The site on ThiS, a sulfur carrier protein from Staphylococcus, posed a problem of mixed chemistry. Its strands and loops presented a phenylalanine and several aliphatic side chains among both basic and acidic residues, next to a glycine-rich tail offering little but backbone. A binder had to cover the nonpolar surface without leaving the neighbouring charges and backbone groups unsatisfied.

Target sequence: MVNTKEVSLMNLNINGDAFEIDRLMTIAELIECLEIEGKRIAIELNGQVIKRSLWPTYTLSDNDQIEILEFVGGG

Starting minibinder, 82 residues: ETEEEREERFEILIGEIIKYAEELGLYEDAEEVREMLMEMSKEELSEFFGKVLEKADENGDDYEDELLELFAAFFIIRKAKQ

Predicted complex (target, then binder):
């Protein structure tokens, strides 16, 4: 039998794709989860750019619409 | 915000992007950069903006976060205009 004793599912939309998380996360924690912390990125949340300085304290909400903008330099 | 206010913000963002590109020595022609900003795909602009960021880093400039915010704001407004 497989059972999760406490499940708190939040659904995010990241770059148009559904993404489920099982707890509250900050933007910084999401970026770590996605393994993109070393990339040159910007975060648009629900139509607004969120400053990098706010990422460690900005808590994601259910149904947040996130665009991850990556800038790839050098050819 | 009104359509006029959005257009004014868009022009300010374009001007700032052009200024950074010129200061970093990437382009000499502001009209060429403006045309790129208006006509290139999101993917092509991502590569252009990446070059701006890379050049700033090579020069030791400490405004990467500023540039990232600027480029993201530009994309948001350009998307809304299309």
């Amino acid at each position: 039998m497989v059972n999760t004793k406490e499940v708190s599912l939040m659904n995010l939309n990241i770059n148009g794709d559904a993404f489920e998380i099982d707890r509250l996360m900050t933007i910084a924690e999401l970026i770590e989860c996605l393994e993109i912390e070393g990339k040159r990125i910007a975060i648009e949340l629900n139509g607004q750019v969120i400053k990098r300085s706010l990422w460690p304290t900005y808590t994601l909400s259910d149904n947040d619409q996130i665009e991850i903008l990556e800038f790839v330099g050098g050819g | 915000e009104t359509e006029e206010e959005r257009e004014e913000r868009f022009e300010i963002l374009i001007g700032e992007i052009i200024k950074y590109a010129e200061e970093l020595g990437l382009y000499e022609d502001a009209e060429e950069v403006r045309e790129m900003l208006m006509e290139m795909s999101k993917e092509e602009l991502s590569e252009f903006f990446g070059k701006v960021l890379e050049k700033a880093d090579e020069n030791g400039d400490d405004y990467e976060d500023e540039l990232l915010e600027l480029f993201a704001a530009f994309f948001i407004i350009r998307k809304a205009k299309q």

All structures here, and every judgment of stronger, weaker or unchanged binding, were computed rather than measured.

The binder began with helices 3 and 4 against the site. Its Phe49, Leu53, Leu68, Phe71 and Phe75 surrounded target Phe71, while its Ser46 hydrogen-bonded to the backbone of target Glu70. Binder Asp57 and Glu64 paired with target Arg40, and binder Asp65 with target Arg52. Each candidate was made from, and compared with, the best design so far, called the baseline. Residues below belong to the binder unless assigned to the target.

## Candidate 1

What K42E, D65E and E69R produced was much weaker predicted binding. Asp65 had formed a salt bridge with target Arg52, and Lys42 and Glu69 had lain near target Glu67 and Lys51, respectively. The variant could not be placed reliably, perhaps because both charge reversals brought like charges together.

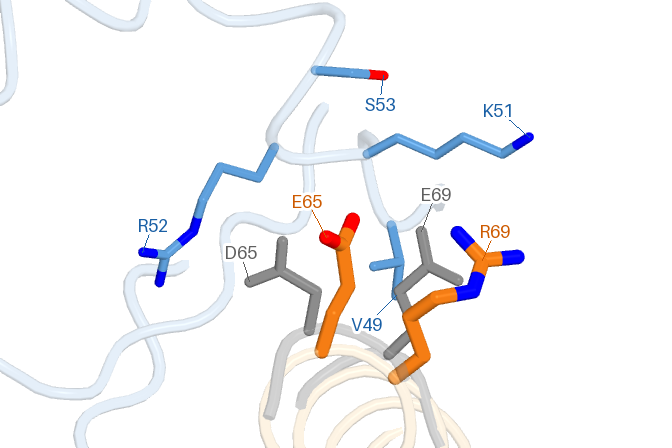
D65E and E69R beside target Val49, Lys51 and Arg52, with old side chains gray, new ones orange and target residues blue. In every panel, a dashed line is a polar contact in that particular model; the text goes by what most predictions agree on, which may be fewer bonds.

## Candidate 2

With L68I and I76V, recognition of the target was predicted to improve. Residue 68 stayed on target Phe71 but traded target Ile41 for target Ala42, and Val76 still lay against target Glu44. Lys79 gained a salt bridge to that glutamate, while Asp57 lost its bridge to target Arg40. Helix 4 may have seated better, though neither mutation could be credited alone. Both entered the baseline.

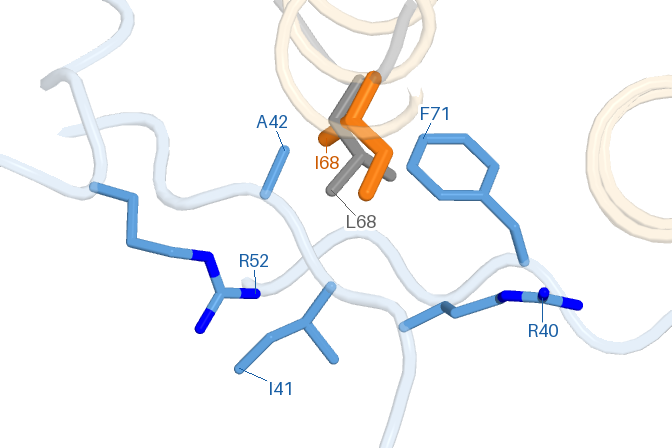
L68I among target Ile41, Ala42 and Phe71.

## Candidate 3

The F71H and A72I variant was modelled as engaging the target far less strongly than the baseline. Binder Phe71 had rested on target Phe71, and Ala72 on target Val49; now no dependable complex emerged. A more polar ring in the hydrophobic cluster, or crowding at position 72, could have been responsible.

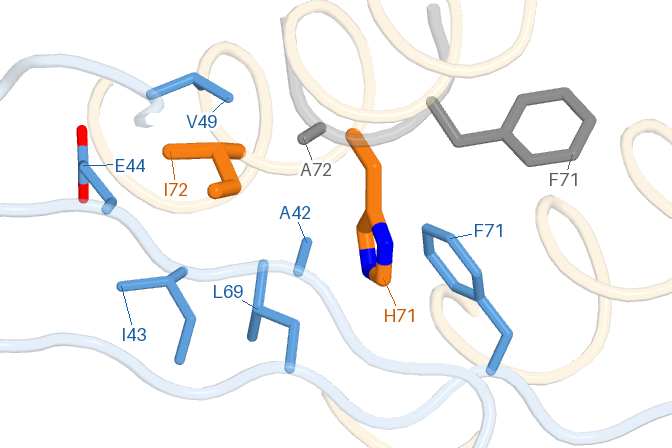
F71H and A72I near target Ala42, Val49 and Phe71.

## Candidate 4

L53M and E54M produced a large drop in predicted affinity. Met53 kept the leucine's contacts with target Arg40 and Phe71, but Met54 gave up a salt bridge with that arginine and leaned on target Gly74. The missing charge seemed the likelier cause.

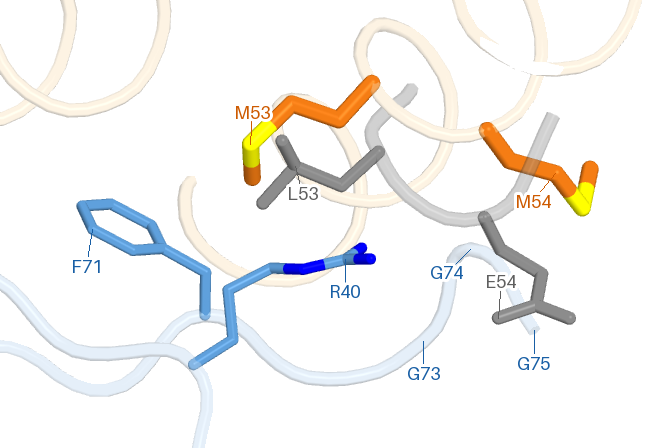
L53M and E54M with target Arg40, Phe71 and Gly74.

## Candidate 5

Once D57Q, E64G and F71R were made, computed recognition deteriorated sharply, leaving the binder's position uncertain. Glu64 had paired with target Arg40, which Asp57 only grazed. Removing both acids probably left that arginine poorly compensated, while Arg71 put a charge where a ring had met target Phe71.

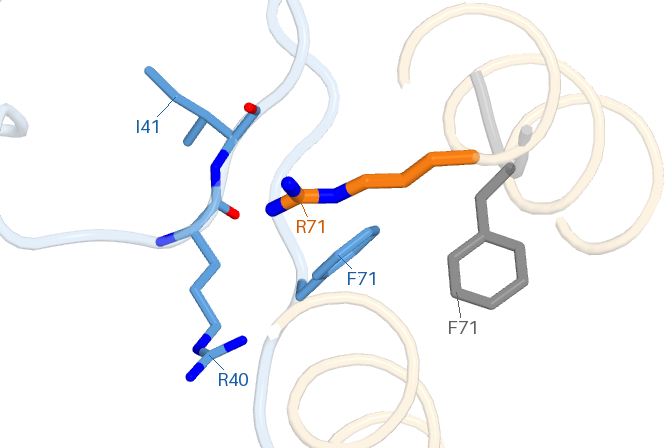
F71R near target Arg40, Ile41 and Phe71.

## Candidate 6

The S46T, E69Y and K79R variant was predicted to bind about as strongly as the baseline, which was retained. Thr46 touched target Phe71 but lost the serine's hydrogen bonds to the backbone of target Glu70 and Val72. Tyr69 spread over target Val49 and Lys51, Arg79 preserved the bridge to target Glu44, and Asp65 lost its bridge to target Arg52. Gains and losses may have cancelled.

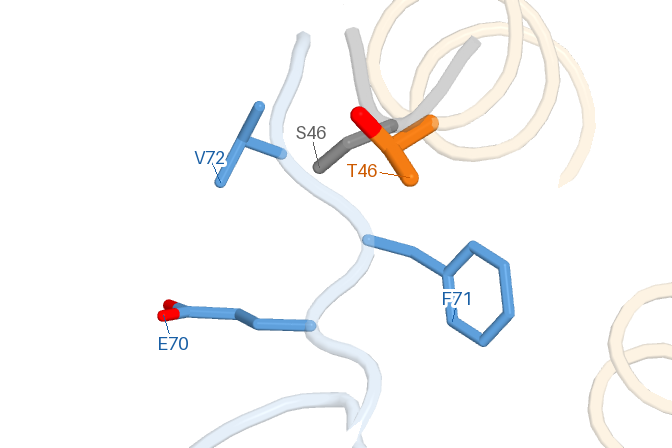
S46T beside target Glu70, Phe71 and Val72.

## Candidate 7

What K42L, E54T and A72Y gave was far weaker computed binding, with no convincing placement. In the baseline, Lys42 had paired with target Glu67 and Glu54 with target Arg40. Neither replacement could form a salt bridge, and tyrosine was probably too large for the alanine's place against target Val49.

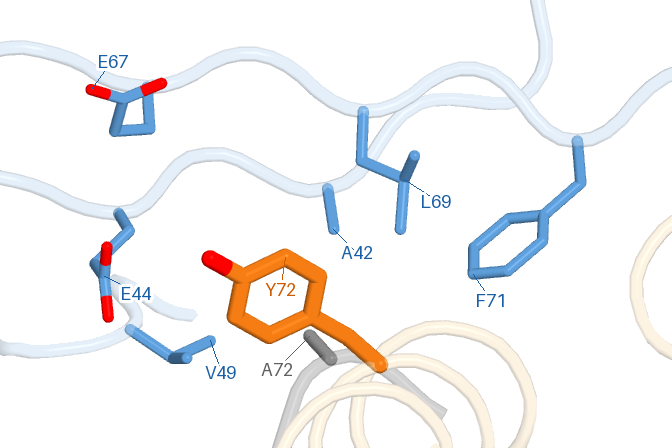
A72Y among target Ala42, Val49 and Leu69.

## Candidate 8

With S46N and E69W, recognition was expected to deteriorate greatly. Yet Asn46 hydrogen-bonded to the backbone of target Glu70, Val72 and now Gly73, and Trp69 covered target Val49 and Lys51. The main-chain bond between residue 46 and target Val72 disappeared, but the contacts did not readily explain so large a loss.

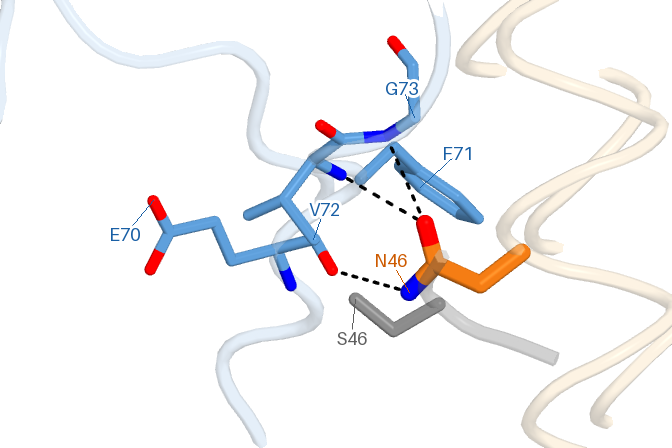
S46N along target Glu70, Phe71, Val72 and Gly73.

## Candidate 9

The variant carrying S46D, L53H, D65P and A72Q engaged the target far more weakly in the prediction, and its orientation was unresolved. Every mutation was suspect. Asp46 brought an acid near target Glu70, and His53 replaced a leucine lying on target Arg40 and Phe71. Pro65 removed the partner of target Arg52 and may have strained helix 4, while Gln72 added bulk beside target Val49.

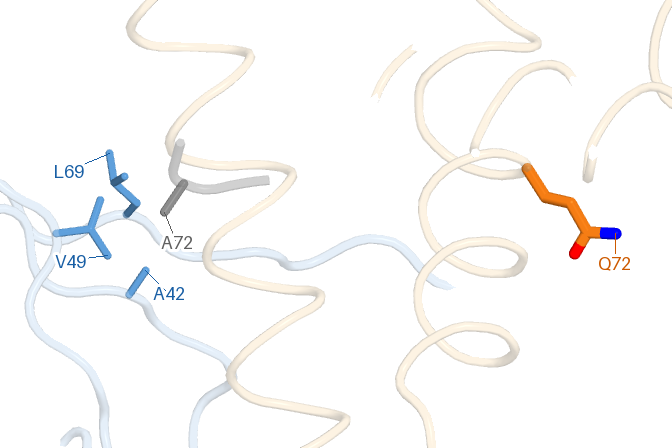
A72Q near target Ala42, Val49 and Leu69, with the variant laid onto the baseline's pose.

## Candidate 10

L53F and E64W yielded much weaker predicted binding and no trustworthy complex. Leu53 and Glu64 had both lain against target Arg40, the glutamate also balancing its charge. Large aromatic rings plausibly crowded the arginine while depriving it of an acid.

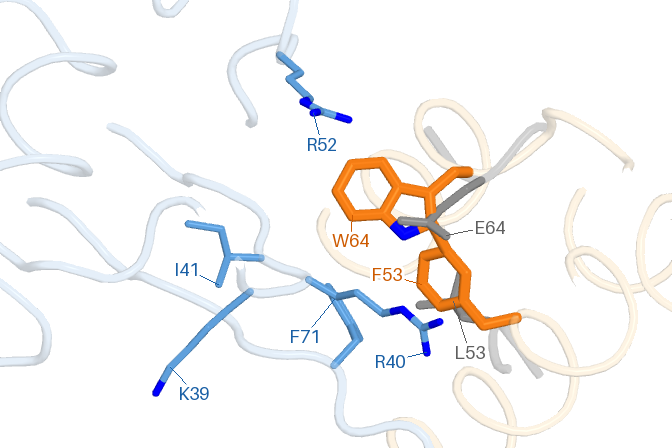
L53F and E64W around target Arg40, Arg52 and Phe71.

## Candidate 11

After F49Y, L53K, D65P and F71Y, modelled recognition fell steeply, and the binder had no well-defined position. Phe49, Leu53 and Phe71 had all enclosed target Phe71, so the new hydroxyls and amine were probably costly to bury. Proline again removed the acid facing target Arg52.

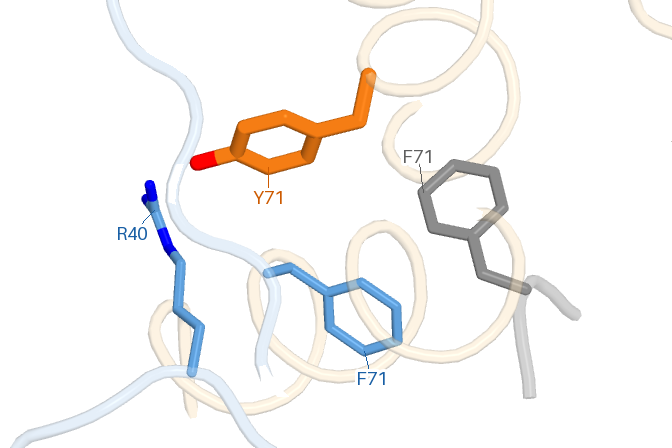
F71Y near target Arg40 and Phe71, with the variant superposed on the baseline's pose.

## Candidate 12

The G50I, E69W and K79Y variant was predicted to bind less strongly than the baseline. Ile50 pressed on target Phe71, Val72 and Gly73, which glycine had only skimmed, and Trp69 added packing and a hydrogen bond to the backbone of target Val49. However, Tyr79 lost the bridge to target Glu44. Ser46 also lost its bond to target Glu70, Leu53 its contact with target Phe71, and Asp65 its bridge to target Arg52, suggesting that added bulk had shifted the interface.

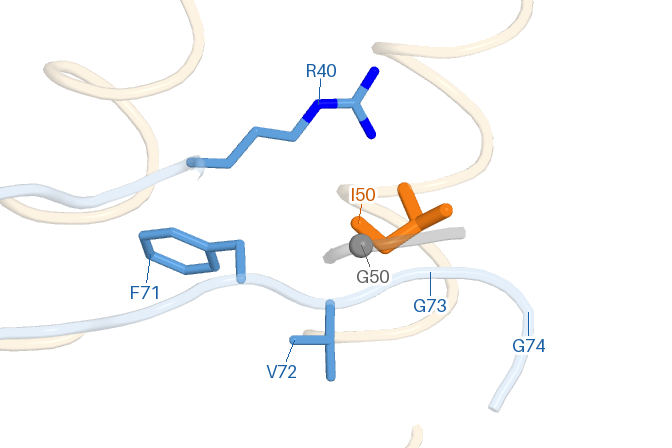
G50I against target Phe71, Val72 and Gly73.

## Candidate 13

What E39A, F75L and K79R produced was essentially unaltered predicted binding, so the baseline stood. Position 39 made no lasting contact either way. Leu75 kept target Phe71 but no longer reached target Leu69, and Arg79 still paired with target Glu44. New contacts from Ile68 to target Arg40 and from Glu69 to the backbone of target Arg52 may have offset the lost packing.

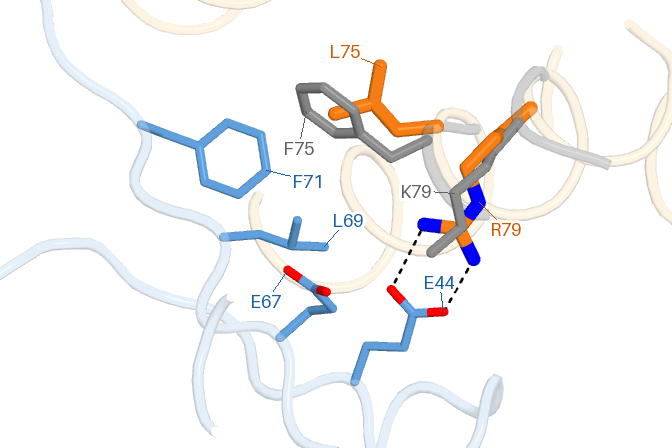
F75L and K79R with target Glu44, Leu69 and Phe71.

## Candidate 14

With E54D, D61I, E69Y and K79R, computed recognition improved, and all four were carried forward. Asp54 kept the bridge to target Arg40 and added a hydrogen bond to the backbone of target Gly74. That arginine also gained a hydrogen bond from the Gly50 backbone and packing from Ile68. Tyr69 covered target Val49 and Lys51, Arg79 held target Glu44, and Ile61, in a loop, stayed off the target. Since E69Y and K79R had been neutral alongside S46T, either the shorter acid helped here or Thr46 had masked their benefit; an indirect effect of Ile61 also remained possible.

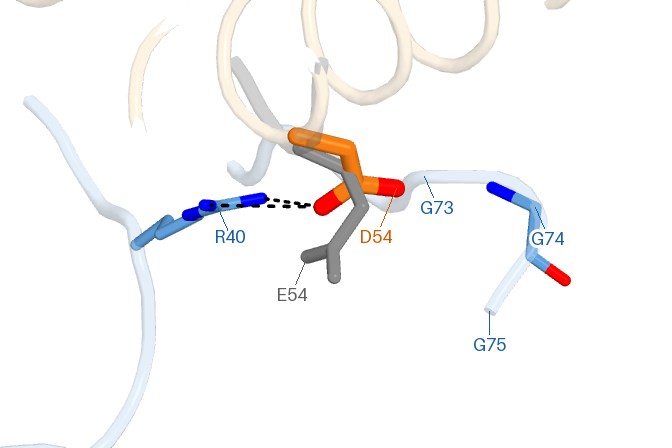
E54D beside target Arg40 and Gly74.

## Candidate 15

The E47F and V76K variant was modelled as engaging the target much less strongly than the new baseline. Phe47 reached target Gly73 and Gly74. Lys76 left target Glu44 for the backbone of target Gly47, forming no salt bridge despite its charge, and Ile68 lost target Arg40. A compact nonpolar residue may have suited position 76 better, though Phe47 could have shared the blame.

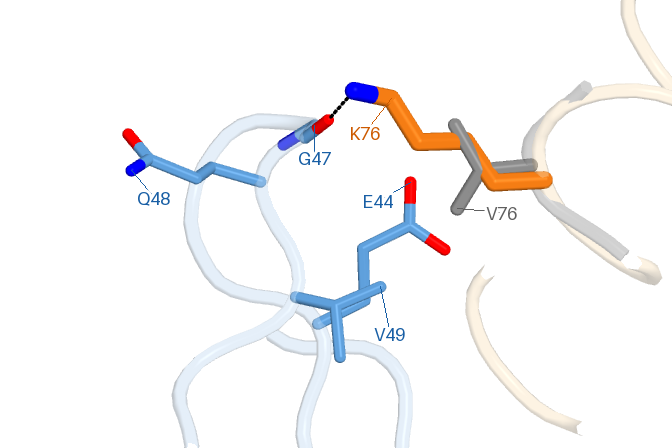
V76K near target Glu44, Gly47 and Val49.

## Candidate 16

E28D and D57E produced tighter predicted binding, and both joined the baseline. Asp57 had only brushed target Arg40, whereas glutamate, one methylene longer, formed a salt bridge with it. Ser46 also gained a hydrogen bond to the backbone of target Val72. Loop residue 28 had no steady contact, so the added reach at 57 was the likelier explanation.

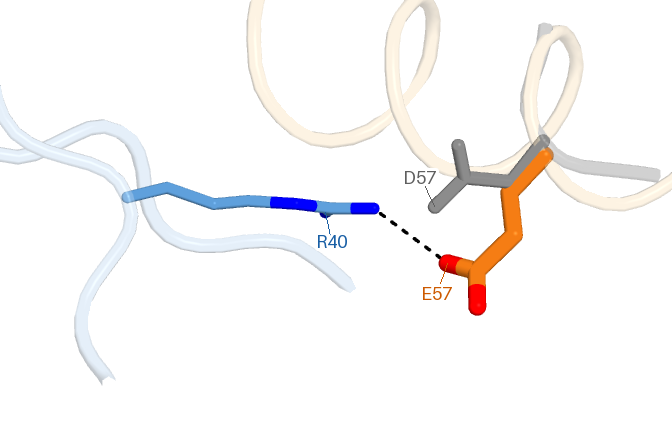
D57E beside target Arg40.

## Candidate 17

When A72G, A73R and A80M were made, recognition was predicted to improve, and this became the baseline. Gly72 gave up the alanine's close contact with target Val49, while Arg73 now lay against that valine; Met80 had no regular partner. Removing the methyl may have eased a tight spot as the neighbouring side chain took over the packing, but the mutations were not separated.

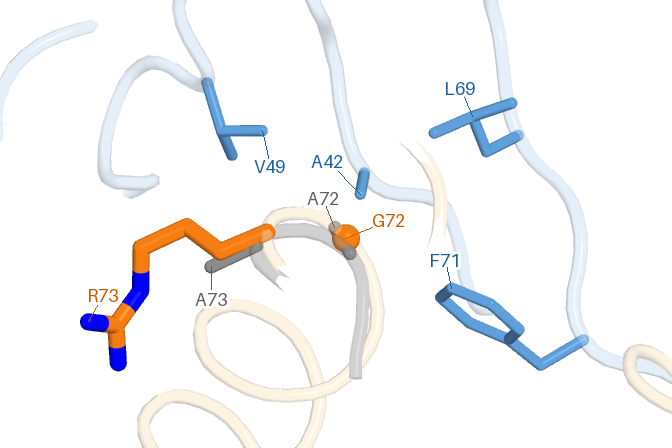
A72G and A73R near target Ala42, Val49 and Leu69.

## Candidate 18

The G50L, D54N, F71V and R79Y variant was expected to bind far less strongly than the baseline and could not be positioned with confidence. It lacked the charges that had paired with target Arg40 and Glu44, as well as a ring that had met target Phe71. Leu50 may also have crowded the target's tail.

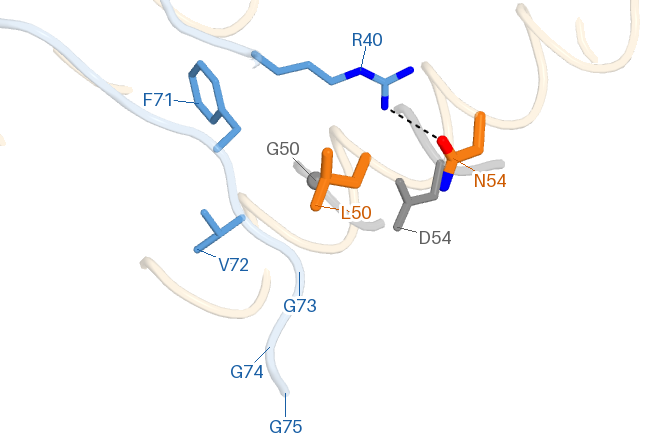
G50L and D54N with target Arg40, Phe71, Gly73 and Gly74.

## Candidate 19

What E3R and E8A gave was about the same predicted binding, and they were not kept. Both positions lay on helix 1, with no sustained target contact before or after.

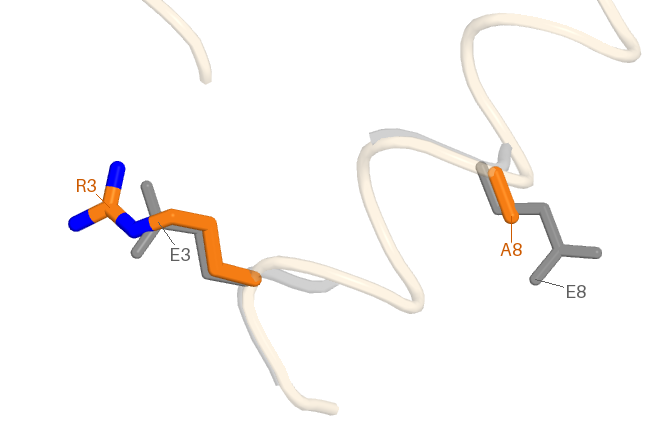
E3R and E8A, with no target residue close enough to draw.

## The resulting design

The best design was candidate 17, predicted to bind far better than the start. It carried L68I, I76V, E54D, D61I, E69Y, K79R, E28D, D57E, A72G, A73R and A80M.

Final sequence: ETEEEREERFEILIGEIIKYAEELGLYDDAEEVREMLMEMSKEELSEFFGKVLDKAEENGIDYEDELIYLFGRFFVIRRMKQ

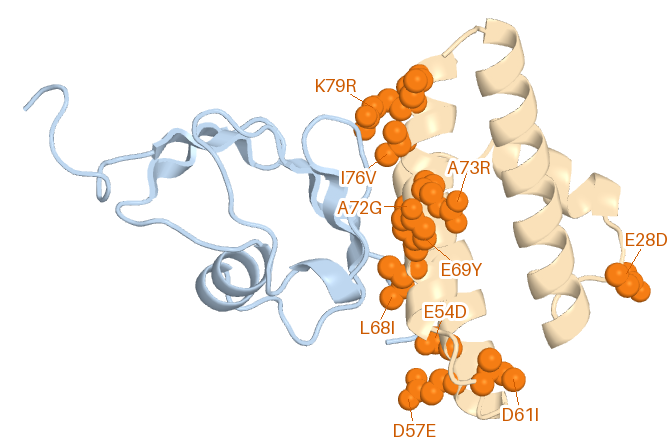
The final complex, with the target pale blue, the binder pale orange and side chains that differ from the start as orange spheres.

## What this target wanted

Because mutations always came in groups, the preferences of single positions remained inferences. The predictions favored a nonpolar enclosure for target Phe71, built from binder Phe49, Leu53, Ile68, Phe71 and Phe75. Leucine was tolerated at 75, but every candidate that altered 53 or 71 fared much worse.

Around that centre, they favored acids of suitable length facing target Arg40, namely Asp54, Glu57 and Glu64, and lysine or arginine at 79 facing target Glu44, with a compact Val76 alongside. Asp65 stayed against target Arg52, Tyr69 covered target Val49 and Lys51, and Arg73 added packing on that valine. Ser46 suited the exposed backbone of target Glu70 and Val72, although threonine was tolerated in one combination.

Small residues were preferred where the helices ran close to the target: glycine at 50, and glycine or alanine at 72. The predictions disfavored candidates with bulk at those positions, polar groups in the hydrophobic cluster, proline at 65, tryptophan at 69, or uncharged residues at 54, 64 or 79, even when the replacements made new contacts.